Client: The target is a glutathione transferase from Rhabditina: MAEYKLQYFNMMGRAEPARLIFAYAGVQYKDERIEKSQWPEIKPTTPHGKLPVLHVDGKQLAQSRVIERYLGKVFGLAGENEWETAKMEELQACVEDFLIEIQPWFKEQDNAKKVEIFKQLIESTIIPFITAFENILVTNGTGYFVGDKISYADLAIFHIFWFMNSKILPGALRKYPKLHEFVEKISAIDSIKQWINSRPKTEA

The starting design is a 75-residue minibinder: GKIKLKQEQVAEGVYIALFRIDDDGDIYHVVNFYHSDTDGIDEDDPVLTIIVNDDDVDEGIEIYKAYAKIFKENL

Backbone model:
């Protein structure tokens, strides 16, 4: 068994999909949460001056989507063939685009500007994203995003919609029955439920 | 202390509330969102909190109304 350590800030953020993949796989790792005051000292030790970083037997791997795919492959959660793996990577890229597009709302500190940004994002970004992913579940018809078995992409997508329904737009999935059902199904997996109940409580 | 100023349902099982917070003399407002399986909510368990870092109740009300409208129109 390789020795795993995941470095990130004390938040869900870009590291949470990897933590869910570890939890689902039942694989032990050190969940290292870097304090703001520690970051200047730690930053130059990282491959690219950014987090998250996964350590595997002391070797470093950066980039959250790369980490997710790596763990997915190692833990047998990366599909049955190259096409399925490619579709998982495609969906990861769509999630990354979404996260980049909503960053202005999270970063805005002026409450009047923040709510105006949110109003614009609802129409331009959030509703189209939810609708597109609902349609993927409808089209695939298996209760999973790719193929008929749970994958690392399902765990990453679960986090995004869990977060959206809990922290960005509470109640967002009410009109999207496949996504709602999907989030409930993944939440009910014992190892996932246990992690969500025991993990540090953070805003983002 | 916490004083509730406004509350309304914005969607089935989704509530928004405006509170005035007095945290040892630091006065500010929060806009909280709640899920409820019934018409009741647990005011100590919001699913989302937006801090209006100002003791101006009119700004709190404006932010509350803006979010309430967005949620009602889209949920």
């Amino acid at each position: 068994m390789a020795e795993y350590k995941l470095q990130y800030f004390n938040m869900m953020g870009r590291a949470e999909p990897a933590r869910l993949i570890f939890a689902y796989a039942g694989v032990q790792y050190k969940d290292e949460r870097i304090e703001k005051s520690q970051w200047p000292e730690i930053k130059p030790t990282t491959p690219h001056g950014k987090l998250p970083v996964l350590h595997v037997d002391g070797k470093q791997l950066a980039q959250s989507r790369v980490i997710e795919r790596y763990l997915g492959k190692v833990f047998g959660l990366a599909g049955e063939n190259e096409w399925e793996t490619a579709k998982m990577e495609e969906l990861q890229a769509c999630v990354e685009d979404f996260l980049i597009e909503i960053q202005p709302w999270f970063k805005e500190q002026d409450n009047a500007k923040k709510v105006e940004i949110f109003k614009q994002l609802i129409e331009s970004t959030i509703i189209p994203f939810i609708t597109a992913f609902e349609n993927i579940l409808v089209t695939n018809g298996t209760g999973y995003f790719v193929g008929d078995k749970i994958s690392y992409a399902d765990l990453a997508i679960f986090h995004i919609f869990w977060f959206m329904n809990s922290k960005i737009l509470p109640g967002a999935l009410r009109k999207y029955p496949k996504l709602h059902e999907f989030v409930e199904k993944i939440s009910a997996i014992d190892s996932i439920k246990q992690w969500i109940n025991s993990r540090p409580k953070t805003e983002a | 202390g916490k004083i509730k100023l406004k509350q309304e349902q914005v969607a089935e099982g989704v509530y928004i509330a405006l509170f005035r917070i007095d945290d040892d003399g630091d006065i500010y407002h929060v806009v909280n969102f709640y899920h409820s399986d019934t018409d009741g909510i647990d005011e100590d368990d919001p699913v989302l909190t937006i801090i209006v870092n100002d003791d101006d109740v009119d700004e709190g009300i404006e932010i509350y109304k803006a979010y309430a409208k967005i949620f009602k129109e889209n949920l």

Where does it sit?

Consultant: Against a largely helical patch of the target. The binder's helix covers target N111, V115, F118, K119 and I122, while its strands reach K167 and the loop holding L169, P170 and G171. Residues numbered above 100 here are always the target's. All the structures and binding outcomes come from computer prediction, not measurement.

Client: Is H35→F, in the binder's third strand, likely to hurt the interaction?

Consultant: Yes, the prediction is that it does. Histidine hydrogen-bonds to the backbone of target G171, whereas phenylalanine lies against N165 and S166, and binder L48 loses P170. A purely nonpolar ring may be a poor match for this polar edge.

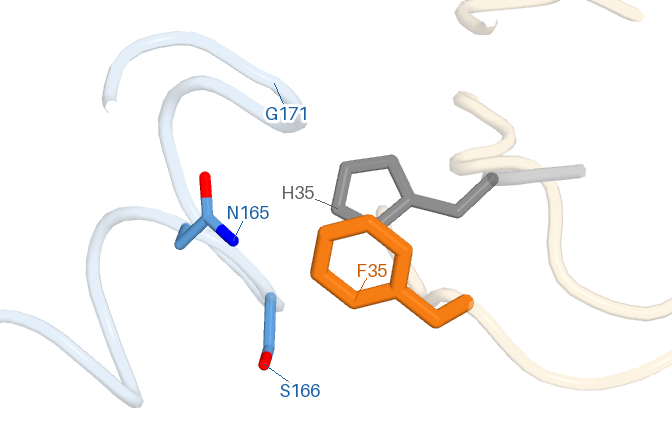
H35→F near target N165, S166 and G171, with the old binder overlaid on the new pose, the old side chain gray, the new one orange and target residues blue. Throughout, dashed lines are the polar contacts of just the one model drawn; the discussion ignores those that don't recur across predictions.

Client: Is I70→E, in the helix, predicted to strengthen or weaken binding?

Consultant: To weaken it sharply. Isoleucine nestles among target F118, K119 and I122, and with glutamate the binder has no reliable placement. Despite the nearby lysine, this spot probably needs a hydrophobic side chain, since burying a charge is costly.

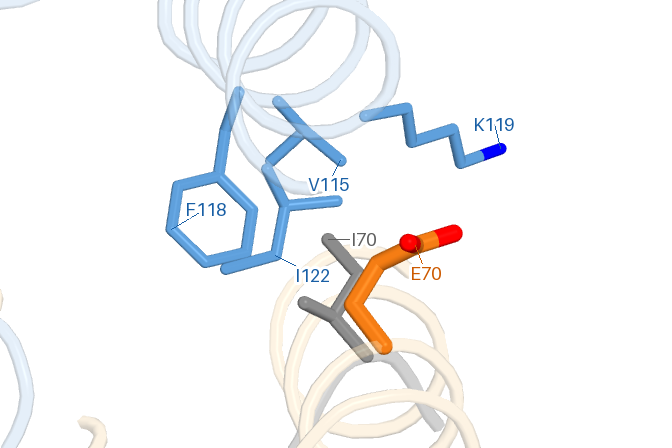
I70→E with target V115, F118, K119 and I122.

Client: Would the I51→N mutant, changed in the fourth strand, bind less well than the starting design?

Consultant: No, it is expected to bind about as well. Isoleucine only grazes target N111. The asparagine hydrogen-bonds to it through the main chain, while binder H35 loses its bond to G171. The side chain at 51 seems to matter little, and we keep the starting design.

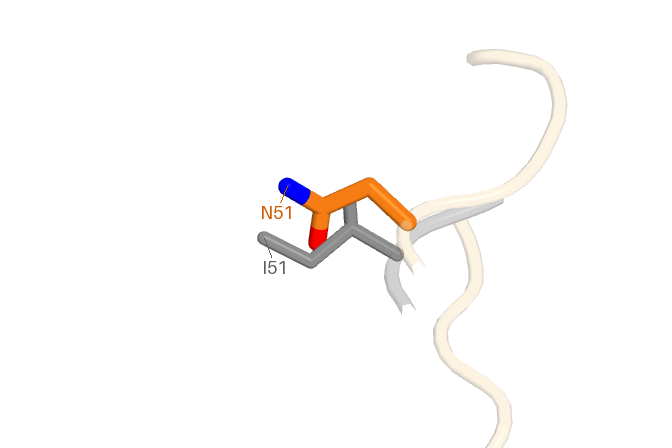
I51→N, with no target residue close enough to be shown.

Client: Does F33→V, in the third strand, reduce affinity?

Consultant: No, predicted affinity rises, making this mutant the current lead. Phenylalanine rests on target P170, which valine hardly reaches. Binder H35 and L75 now meet that proline, and the I51 backbone bonds to N111. Meanwhile H35 loses its G171 bond, L48 loses P170 and I70 loses I122. Removing bulk may let the binder settle differently around the loop.

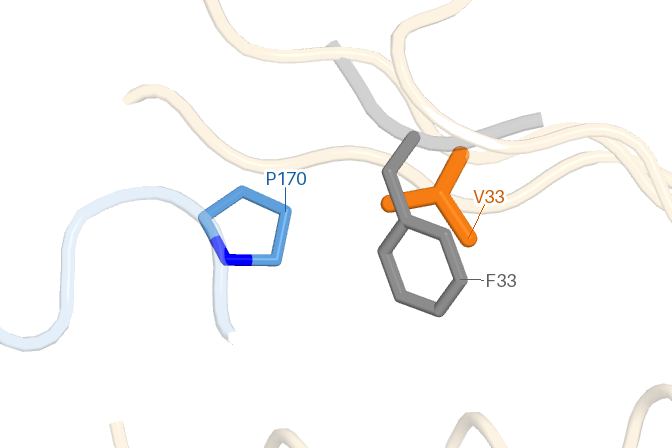
F33→V beside target P170.

Client: Is D54→T, in a binder loop, likely to harm the interaction?

Consultant: No, it should help, according to the prediction, and it joins the current lead. Aspartate has no consistent partner, and threonine just brushes target N111. Elsewhere, binder V33 gains P170, V47 trades P170 for K167, L48 gains W105, and E12 leaves R174. Threonine's own contact hardly explains the gain, which may come from that repositioning.

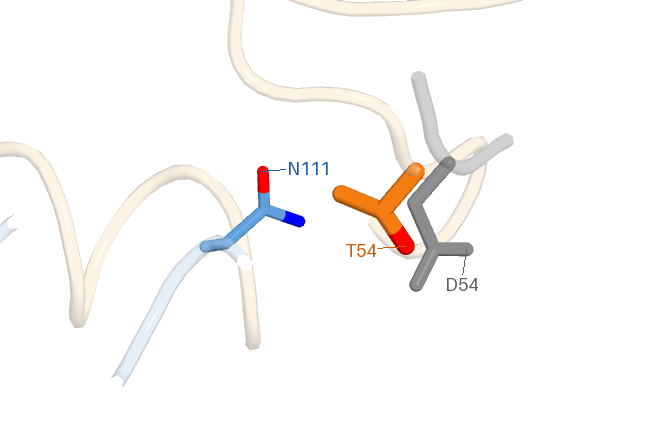
D54→T near target N111, with the old binder overlaid on the new pose.

Client: Does the prediction have Y67→A, in the helix, strengthening or weakening binding?

Consultant: Weakening it greatly. Tyrosine lies against target V115 and F118 and hydrogen-bonds to W105. With alanine, no dependable bound arrangement emerges. Its methyl group presumably cannot fill the space the ring occupies, so Y67 stays.

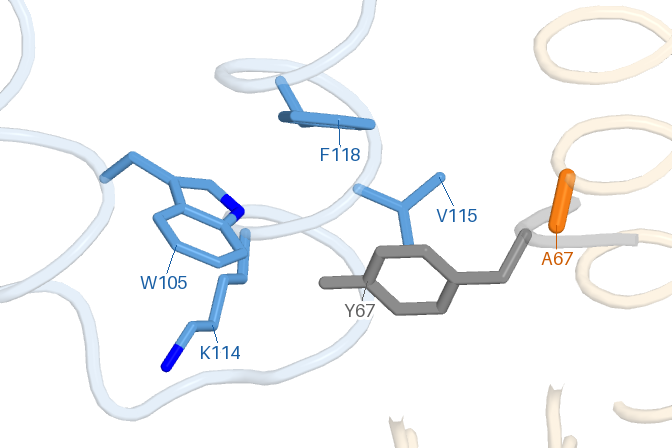
Y67→A with target W105, K114, V115 and F118.

Client: Would a mutant with N74→W and L75→D, at the binder's C-terminus, bind less well than the current lead?

Consultant: Yes, less well in the prediction. Asparagine touches target I122, and tryptophan extends that to I127, I130, L169 and A172. Aspartate forms a salt bridge with R174, but gives up leucine's packing against L169, P170 and A172. Losing that hydrophobic cover could be the cost, though the two mutations cannot be judged separately.

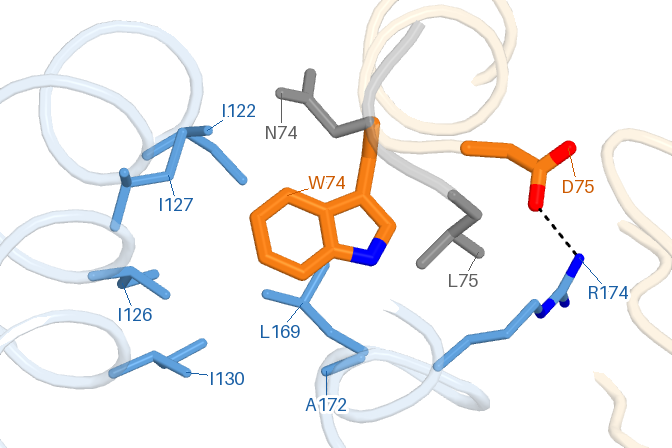
N74→W and L75→D among target I122, I127, I130, L169, A172 and R174.

Client: Does V47→Y, in the fourth strand, lower affinity?

Consultant: Yes, modelled affinity falls. Valine sits against target K167. Tyrosine lies on S166 and P170 instead, and binder L48 picks up K167. A compact side chain may fit better beside the loop, so valine stays.

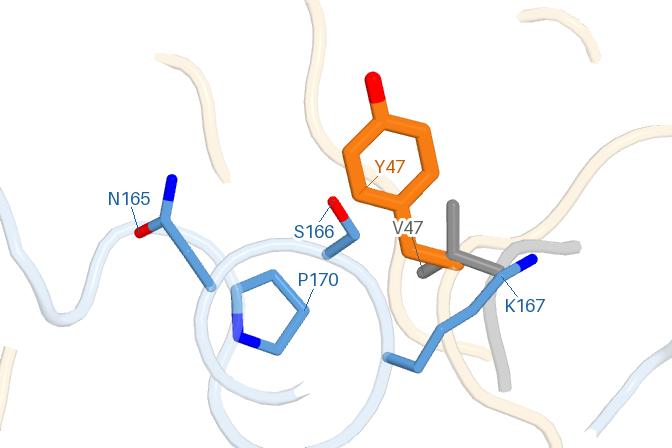
V47→Y with target N165, S166, K167 and P170.

Client: Is E59→M, early in the helix, likely to hurt the interaction?

Consultant: Yes, it is predicted to. Glutamate hydrogen-bonds to target N111, while methionine finds no lasting partner, and binder I63 slips off V115. This position probably needs a polar group that can pair with the asparagine's amide.

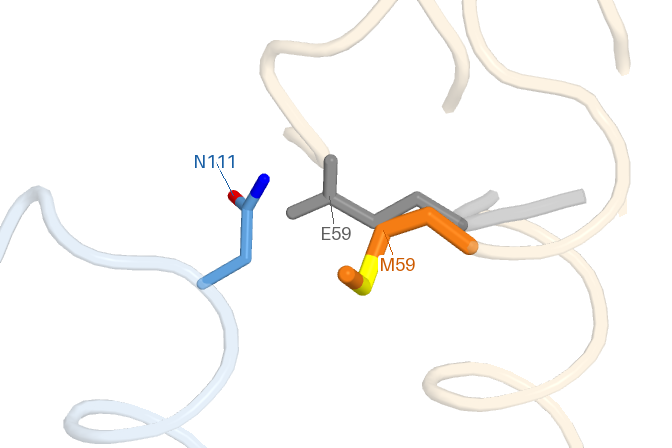
E59→M near target N111.

Client: Are V47→Q and E59→H together expected to strengthen or weaken binding?

Consultant: To weaken it. Residue 47 trades packing on target K167 for a main-chain hydrogen bond to it. Histidine loses glutamate's bond to N111 and only skims A112. Binder L48 moves from W105 and I168 to P170, and V14 loses P170. New contacts from H35 to G171 and I51 to N111 apparently don't compensate. Either mutation, or both, could be responsible.

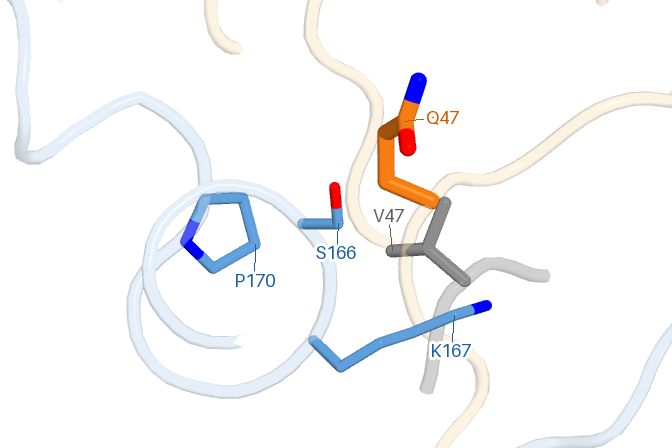
V47→Q, part of the double mutant, with target S166, K167 and P170.

Client: Would N74→R, at the end of the helix, bind less well than the current lead?

Consultant: Yes, much less well, by the prediction. Arginine keeps asparagine's contact with target I122 and adds packing and a salt bridge with E123. Those contacts don't explain the drop, but they show that an extra salt bridge is no guarantee of improvement.

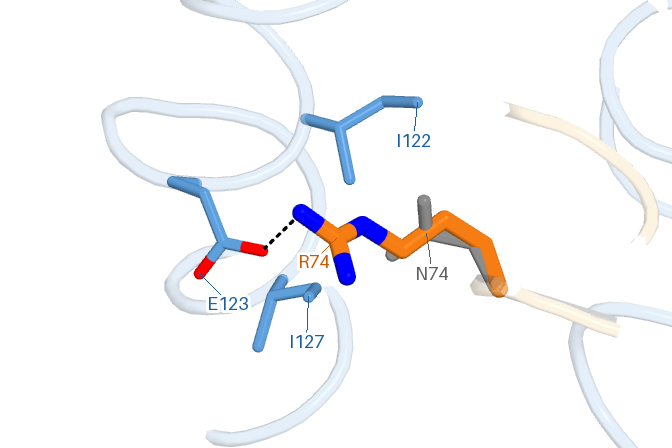
N74→R with target I122, E123 and I127.

Client: Do H35→R and I51→T, both in strands, reduce affinity?

Consultant: No, computed affinity increases, and both enter the current lead. Arginine keeps histidine's contact with target P170 and adds a hydrogen bond to the N165 backbone. Threonine, like isoleucine, scarcely meets N111, while binder N53 gains a bond to the Q109 backbone. Arginine's long chain and polar tip plausibly suit this edge, but neither mutation can take the credit alone.

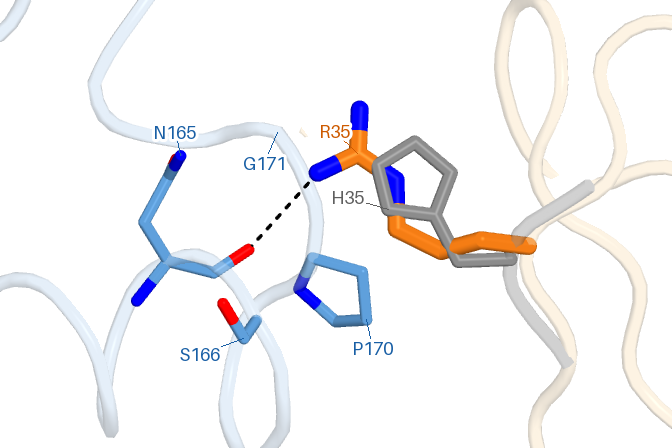
H35→R, part of the double mutant, with target N165, S166, P170 and G171.

Client: Are A11→V in the first strand and L48→I in the fourth likely to hurt the interaction?

Consultant: Yes, the pair is predicted to hurt it. Alanine has no steady partner, and valine merely grazes target R174. Isoleucine keeps leucine's contact with I168 but swaps W105 for K167 and P170. Binder V14 loses P170, V47 loses K167, and R35 loses its N165 bond. Branching closer to the backbone at 48 may disturb the fit, though A11→V could contribute.

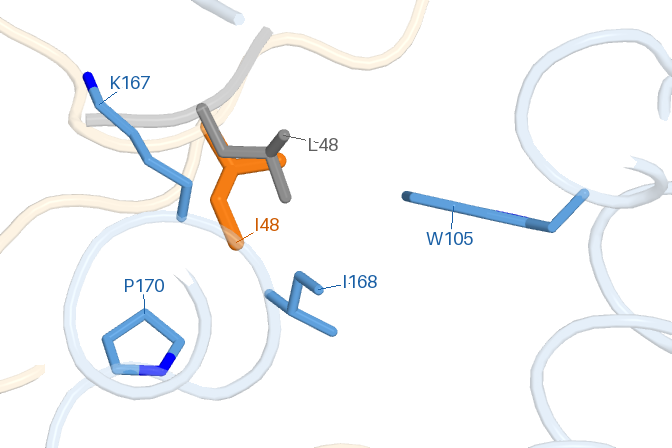
L48→I, part of the double mutant, with target W105, K167, I168 and P170.

Client: Is E59→H by itself predicted to strengthen or weaken binding?

Consultant: Neither; predicted binding stays about the same, and the current lead keeps glutamate. This time histidine preserves the hydrogen bond to target N111 and also leans against that residue. Compared with methionine, this suggests hydrogen bonding matters more here than negative charge.

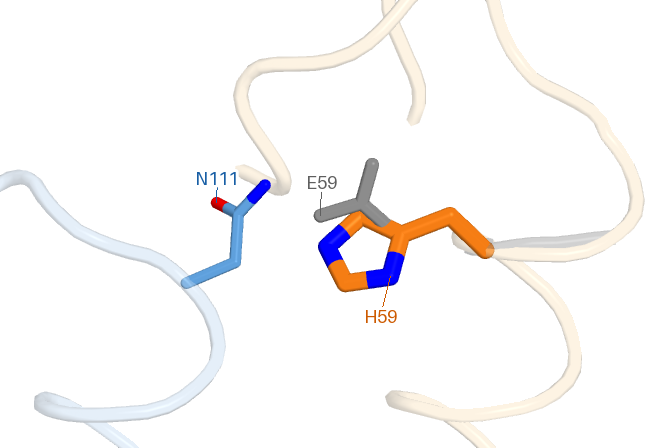
E59→H beside target N111.

Client: Would V47→Y with F71→M, in the helix, bind less well than the current lead?

Consultant: Yes, weaker binding is expected. Tyrosine again leaves target K167 for S166 and P170. Methionine retains phenylalanine's contact with F118 but not L169. Binder L48 shifts from I168 to P170, V14 loses P170, and R35 loses its N165 bond. V47→Y alone set back an earlier lead, so methionine's share is uncertain.

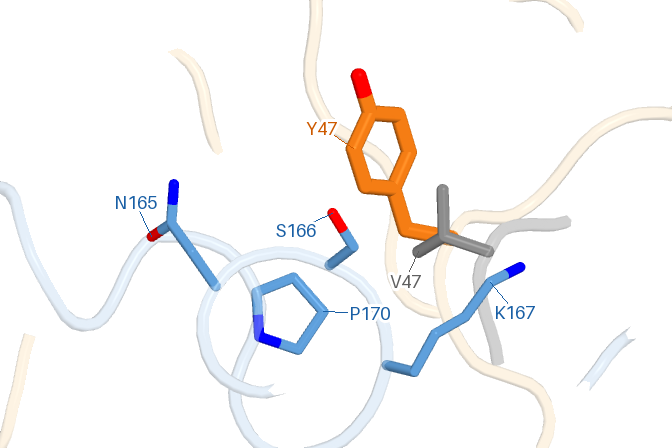
V47→Y, part of the double mutant, with target N165, S166, K167 and P170.

Client: Which design is best overall?

Consultant: The one carrying F33→V, H35→R, I51→T and D54→T. It is predicted to bind far better than the starting design, with a confidently modelled interface.

Its sequence is: GKIKLKQEQVAEGVYIALFRIDDDGDIYHVVNVYRSDTDGIDEDDPVLTITVNTDDVDEGIEIYKAYAKIFKENL

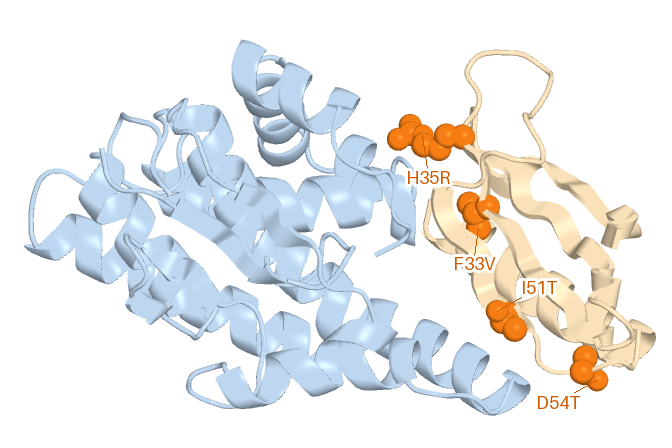
The whole final complex, with the target pale blue, the binder pale orange and side chains that differ from the start as orange spheres.

Client: So what does this target want from a binder?

Consultant: The predictions favor a hydrophobic helix face over target V115, F118 and L169. Binder Y67 and I70 matter most clearly, accompanied by I63, F71 and L75. On the strands, they favor compact valines at 33 and 47, beside P170 and K167, and leucine at 48 against W105 and I168.

At the edges they favor hydrogen bonding: glutamate or histidine at 59 for target N111, and arginine at 35 for the N165 backbone, though that arrives together with threonine at 51. Threonine is also preferred to aspartate at 54.

They disfavor alanine at 67, glutamate at 70, arginine at 74, tyrosine at 47, and nonpolar replacements at 35 or 59. Neither mutant that adds a salt bridge near the binder's C-terminus improves predicted binding, so preserving the hydrophobic fit looks the better priority.